Client: The surface my nanobody covers is mostly one helical face of a Holliday junction resolvase from Desulfosporosinus, plus an adjoining strand and loops.

The target is: MLITISGRPIPAVRMTGRGKYVKPEAARYLAYKEQIGWLALSQTKEPIINPVSVNVKVFLHGKSSLMGNDGDVDNYLKSALDGCNKIVWLDDRQVNKATVEKIPCRHAKDERMEIEVLEVGE

The starting nanobody is: EVQLVESGGGQVETGGSLRLSCQASGSISDIDLYAWFRQRPGKEREFVATITAFGDSATYGSSVKGRFTISRDNAKSTVYLQMNSLKPEDTAVYYCYALLGYRKSWGQGTQVTVSS

Co-folded model of the target and the binder:
């Protein structure tokens, strides 16, 4: 299964305030997570019940992926996993292996996240 | 509290086009994400398209990709769904969805009917 989310990838942020004030970066993360979830739901009839391996590619445009708005690779991975959880699989504990990679791209229109999900054959 | 009102539904022949609009109002600042869903006769509500307010990131369900286009006008707090090359299987009630932080809002729906 391959899920492709167009637009600049959004890293996960820590949620505080418990539904009070939602900071702009947290609001963007919540929206991005929902976008991933709806796309995943359109491609998934039933959650996978077996272990899965997840490969995430994050395509970023700019002179440096370390520029202020770029997050760490683990936070991009968390965005992908959070968006898929309870939709593509039942529980994150089913994820036996995960990879994440930042990949530079030449044009802003090529920015995207690719989430590849492989069911482990056992 | 966010209120969503859809418009632009109606009856059209196969191969035709319609444009749906959804205007958000109420206690809003900027909507973070808009989406369109539909419920076909006898089916569960299904995802059609979504667009974020940041970077204009748009994503489509496989059954409508290439035929439908989601767009937004933030100044008017409005989201659109341009539906081209319509087929009888596109007949459904179309629902607007908006996310503002944790707050999720749904419209009442607008009927689209595509005759063969």
């Amino acid at each position: 299964m391959l899920i492709t989310i167009s637009g600049r990838p959004i890293p996960a942020v820590r949620m505080t305030g418990r539904g009070k004030y939602v900071k702009p970066e947290a609001a963007r993360y919540l929206a991005y997570k929902e976008q991933i979830g709806w796309l995943a739901l359109s491609q998934t009839k039933e959650p996978i019940i077996n272990p899965v391996s997840v490969n995430v590619k994050v395509f970023l445009h700019g002179k440096s992926s370390l520029m202020g708005n770029d997050g760490d690779v683990d936070n991009y991975l968390k965005s992908a996993l959070d968006g898929c959880n309870k939709i593509v699989w039942l529980d994150d504990r089913q994820v036996n292996k995960a990879t994440v990679e930042k990949i530079p791209c030449r044009h802003a229109k090529d920015e995207r996240m690719e989430i590849e999900v492989l069911e482990v054959g056992e | 509290e966010v209120q969503l009102v859809e418009s632009g539904g109606g009856q059209v022949e196969t191969g035709g086009s319609l444009r749906l609009s959804c205007q958000a109002s109420g206690s809003i600042s900027d909507i973070d994400l808009y989406a369109w869903f539909r419920q076909r006769p006898g089916k569960e509500r299904e995802f059609v398209a979504t667009i974020t307010a940041f970077g204009d990131s748009a994503t489509y369900g496989s059954s409508v990709k290439g035929r439908f286009t989601i767009s937004r006008d933030n100044a008017k707090s409005t989201v659109y769904l341009q539906m081209n090359s319509l087929k009888p299987e596109d007949t459904a009630v179309y629902y607007c969805y908006a996310l503002l932080g944790y707050r999720k809002s749904w419209g009442q729906g607008t009927q689209v009917t595509v005759s063969s």

Consultant: All structures and outcomes here are computed, so every verdict on binding is a prediction, not a measurement. Numbering runs sequentially along each chain, not by an antibody scheme. Each mutant is compared with the incumbent, the best design so far.

Client: Gain, loss or no change from Ser57→Asp in the binder's CDR2?

Consultant: A large predicted loss. Ser57 hydrogen-bonds to the target's Gln35 and Ser6 backbone, while the mutant finds no reliable binding position. Aspartate probably suits this spot poorly, being charged and lacking a donor hydroxyl.

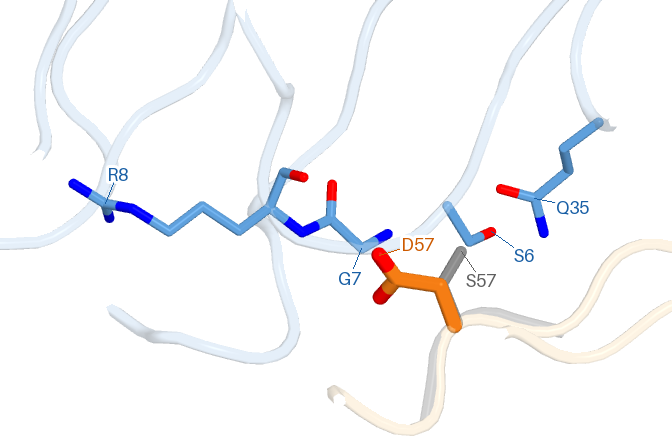
Ser57→Asp, laid onto the incumbent's pose, near target Ser6 and Gln35, with the old side chain gray, the new one orange and target residues blue. Throughout, dashed lines are the polar contacts of just the one model drawn; the description keeps to bonds found in a majority of the models.

Client: Will the target be bound less tightly after Leu99→Val in CDR3?

Consultant: Yes, less tightly, by prediction. Leucine rests against the target's Ala31 and Glu34, but the shorter valine reaches only Ala31. The binder's Phe54 and Ser57 also lose contacts, suggesting a wider shift.

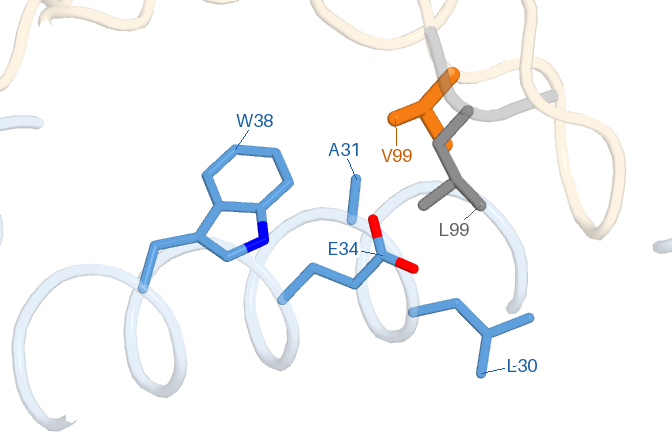
Leu99→Val beside target Ala31 and Glu34.

Client: Is binding lost with Thr52→Leu in CDR2?

Consultant: No, the model has it gaining. Threonine only grazes the target's Gln35, whereas leucine lies against Ala31, Tyr32 and Gln35, probably filling spare room along the helix. The binder's Thr50 also gains a hydrogen bond to Gln35. This becomes the incumbent.

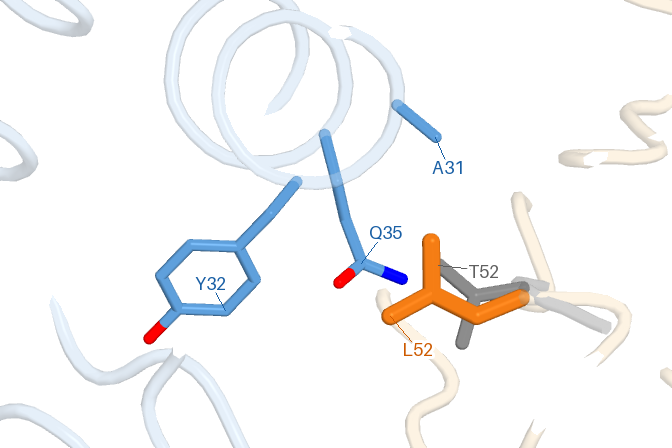
Thr52→Leu beside target Ala31, Tyr32 and Gln35.

Client: True or false: Leu33→Ser in CDR1 strengthens binding.

Consultant: False; predicted binding gets much weaker. Leucine covers the target's Ala31, and with serine no convincing complex forms. A small polar group presumably leaves that nonpolar spot unfilled.

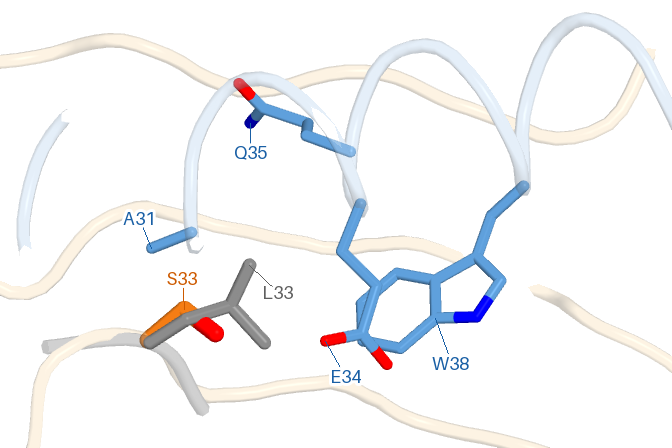
Leu33→Ser near target Ala31 and Trp38.

Client: Is Tyr97→Pro in CDR3 likely to hurt the interaction?

Consultant: Yes, it likely hurts badly. Tyr97 hydrogen-bonds to the target's Glu34, and the mutant has no dependable placement. Beyond removing that bond, proline may distort the strand leading into CDR3.

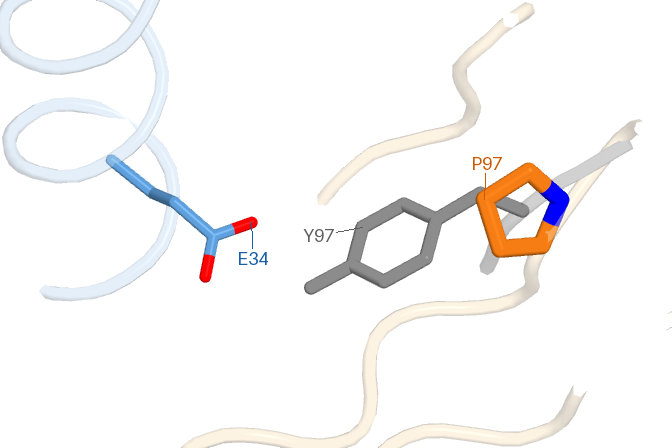
Tyr97→Pro, laid onto the incumbent's pose, near target Glu34.

Client: Gain, loss or no change from Phe54→Leu in CDR2?

Consultant: A large computed loss. The ring lies against the target's Ile10 and Arg28, while leucine merely brushes Arg28. A broad aromatic face seems to cover this patch better.

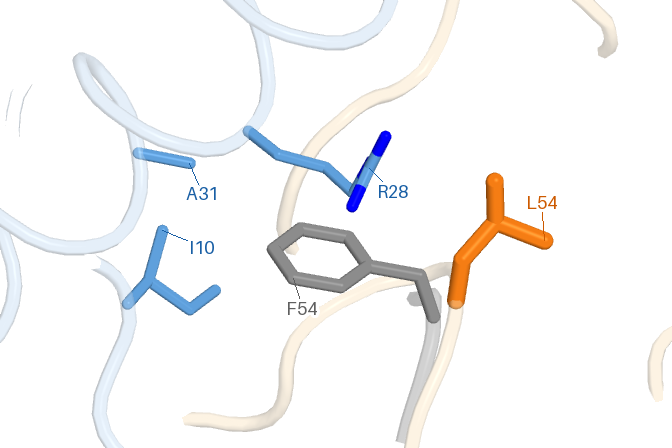
Phe54→Leu beside target Ile10 and Arg28.

Client: Will the target be held less tightly after Gly55→Asn in CDR2?

Consultant: No, more tightly, the model predicts. Glycine makes no lasting contact, and asparagine only skims the target's Arg8, which hardly explains the gain. The incumbent now carries Leu52 and Asn55.

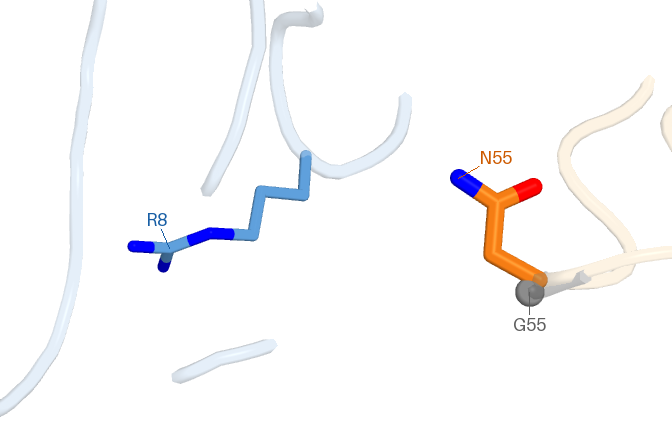
Gly55→Asn near target Arg8.

Client: Is binding lost with Ser57→Pro?

Consultant: Yes, predicted binding declines steeply. Proline leans on the target's Ser6 and Gly7 but gives up serine's hydrogen bonds to Ser6 and Gln35. It has neither a hydroxyl nor a backbone NH to offer, so, as with aspartate, disrupted hydrogen bonding is a plausible cause.

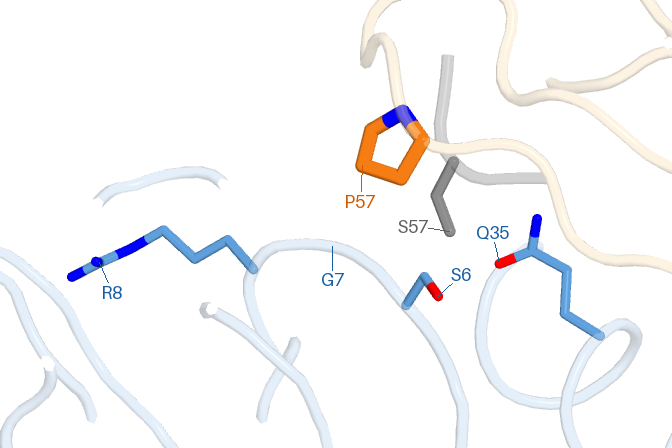
Ser57→Pro beside target Ser6, Gly7 and Gln35.

Client: True or false: Phe54→Asp strengthens binding.

Consultant: False; computed binding is far weaker. The ring's contacts with the target's Ile10 and Arg28 give way to no credible complex. Aspartate could in principle pair with arginine, but this position appears to need the ring's surface instead.

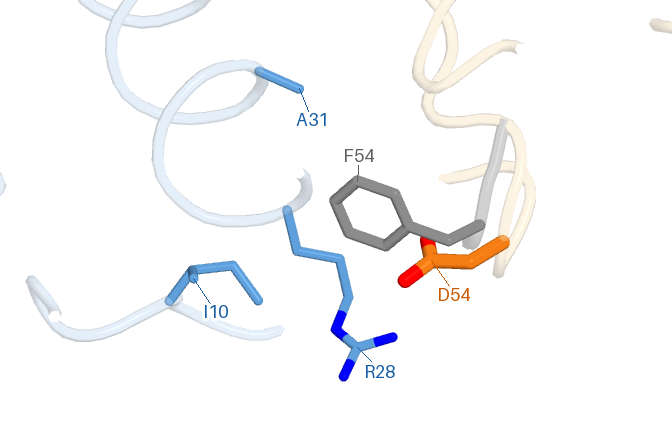
Phe54→Asp near target Ile10 and Arg28.

Client: Would Gly101→Ala in CDR3 hurt the interaction?

Consultant: Yes, probably a great deal. Glycine lightly touches the target's Leu30, whereas alanine meets Val22. Elsewhere, the binder's Phe47 loses target Ser42, and its Ala58 loses a backbone hydrogen bond to target Ser6. The added methyl may nudge the nanobody, or the loop may need glycine's flexibility.

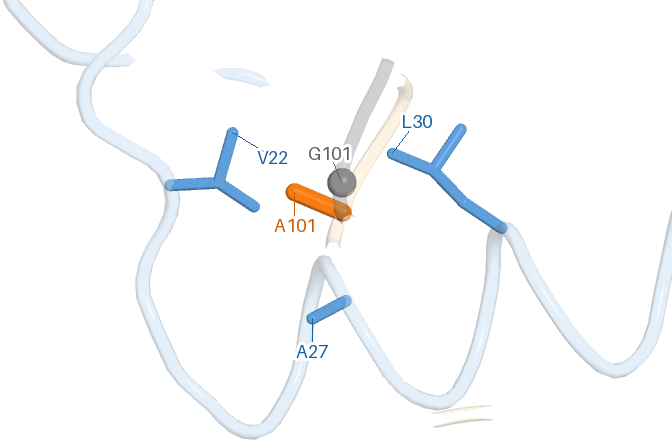
Gly101→Ala near target Val22 and Leu30.

Client: Gain, loss or no change from Thr59→Val in CDR2?

Consultant: Essentially no predicted change. These similarly shaped residues both sit against the target's Gln35 and Leu39, so threonine's hydroxyl seems to contribute little. The incumbent keeps threonine.

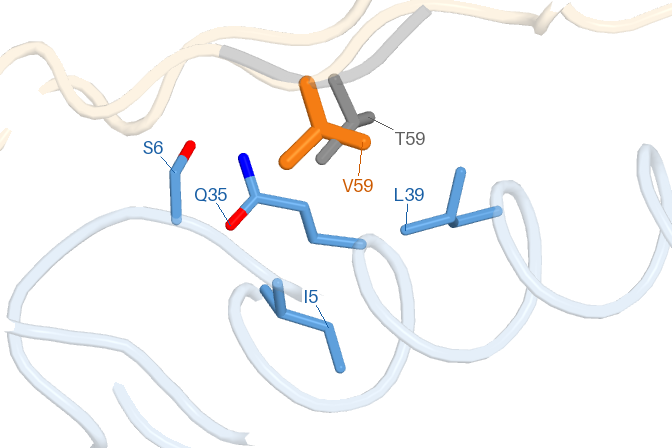
Thr59→Val beside target Gln35 and Leu39.

Client: Will the target be bound less tightly after Thr59→Gln?

Consultant: No, more tightly, by prediction. Glutamine keeps the target's Gln35 and Leu39, extends to Ile5 and Ser6, and hydrogen-bonds to Gln35 and the Ser6 backbone. Its length and amide apparently let it bridge helix and strand. The binder's Leu33 and Ala35 also gain contact with target Trp38, though Thr50 loses its hydrogen bond to Gln35. Gln59 joins the incumbent.

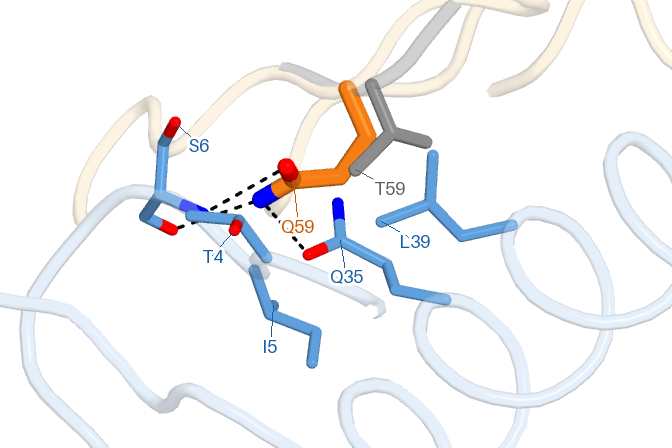
Thr59→Gln beside target Ile5, Ser6, Gln35 and Leu39.

Client: Is binding lost with Leu33→Lys?

Consultant: Yes, it falls sharply in the model. Lysine retains leucine's contacts with the target's Ala31 and Trp38, and adds Gln35, a salt bridge to Glu34 and a hydrogen bond to the Ala31 backbone. Those additions don't explain a loss, but burying a charge may cost more than they repay.

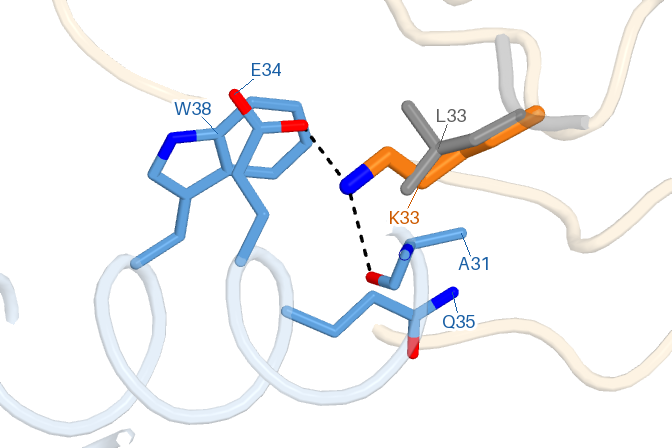
Leu33→Lys among target Ala31, Glu34, Gln35 and Trp38.

Client: True or false: Tyr97→Met strengthens binding.

Consultant: False; predicted binding is essentially unchanged. In this incumbent, Tyr97 lies against the target's Trp38 without bonding to Glu34, and methionine does likewise. The ring looks dispensable, which suggests proline's trouble is its backbone. Tyrosine stays.

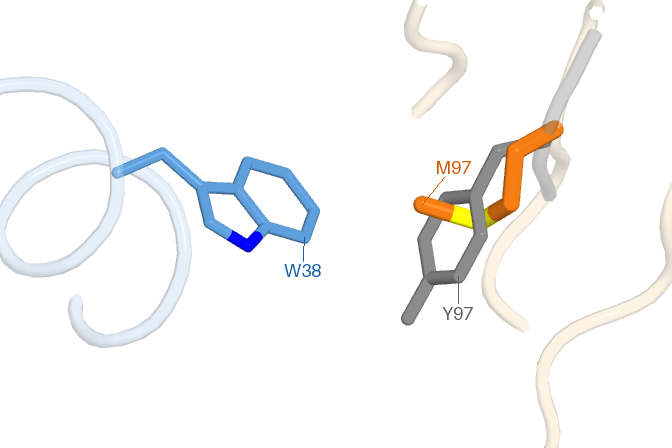
Tyr97→Met beside target Trp38.

Client: Is Leu33→Tyr likely to hurt the interaction?

Consultant: Yes, it likely hurts severely. Tyrosine keeps the target's Ala31 and Trp38 and adds Glu34, but the binder's Ala35 and Thr50 lose Trp38, and Gln59 loses its hydrogen bond to Gln35. The ring may crowd its neighbours. Together with serine and lysine, this points to a site for a medium-sized nonpolar residue.

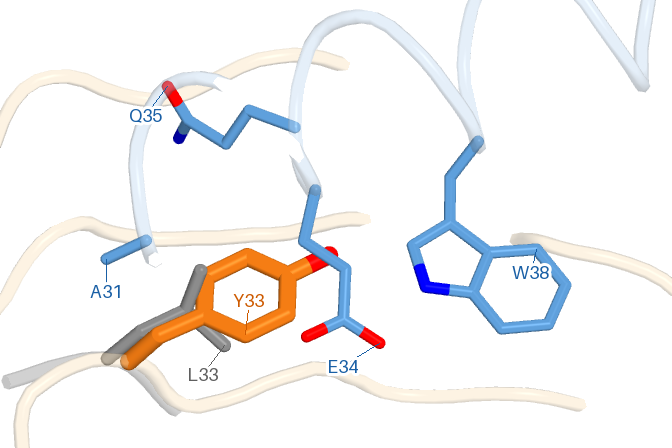
Leu33→Tyr beside target Ala31, Glu34 and Trp38.

Client: Gain, loss or no change from Leu99→Gln?

Consultant: No real change is predicted. Leucine rests on the target's Ala31, while glutamine lightly brushes Leu30, Ala31 and Glu34. Given valine's loss in the starting design, reach or shape may matter more here than greasiness. Leucine stays.

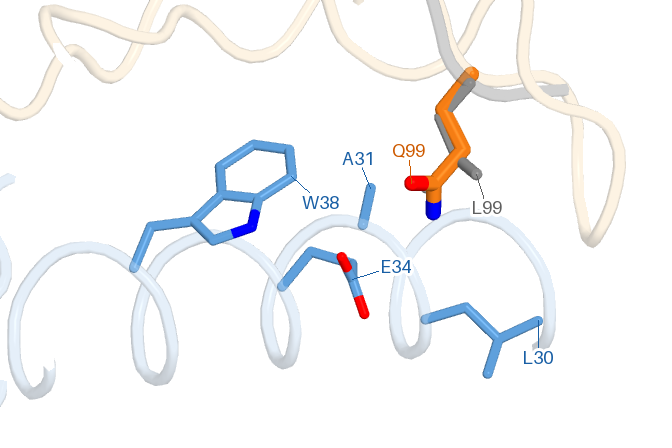
Leu99→Gln near target Leu30, Ala31 and Glu34.

Client: Which design comes out best?

Consultant: Thr52→Leu/Gly55→Asn/Thr59→Gln, with all its changes in CDR2. It has a confidently modelled interface and is predicted to bind far better than the start.

Its sequence is: EVQLVESGGGQVETGGSLRLSCQASGSISDIDLYAWFRQRPGKEREFVATILAFNDSAQYGSSVKGRFTISRDNAKSTVYLQMNSLKPEDTAVYYCYALLGYRKSWGQGTQVTVSS

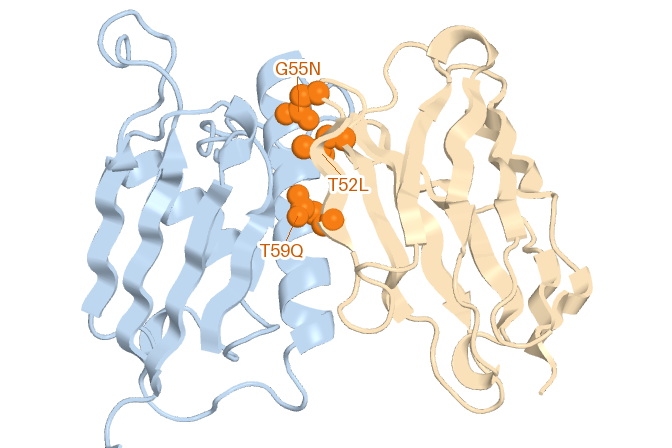
The final complex, with the target pale blue, the binder pale orange and the changed side chains as orange spheres.

Client: So what does this target want from a binder?

Consultant: The predictions favor close, largely nonpolar coverage of its helix around Ala31, Gln35 and Trp38. On the binder, that means leucine at 33 and 52, with an aromatic ring at 54 against the target's Arg28. The binder's Ala35, Phe37, Phe47 and Thr50 gather around Trp38, and its Tyr102 covers the target's Met15, Val22 and Leu30, though those roles rest on modelled contacts alone.

For hydrogen bonding near the target's Ser6 and Gln35, they favor serine at binder position 57 and the long, neutral glutamine at 59. Asparagine is preferred to glycine at 55, for unclear reasons, and glycine to alanine at 101. Position 97 tolerates methionine, and 99 glutamine.

They argue against proline at 57 or 97, aspartate at 54 or 57, leucine at 54, valine at 99, and small polar, charged or bulky replacements at 33, even ones that add contacts.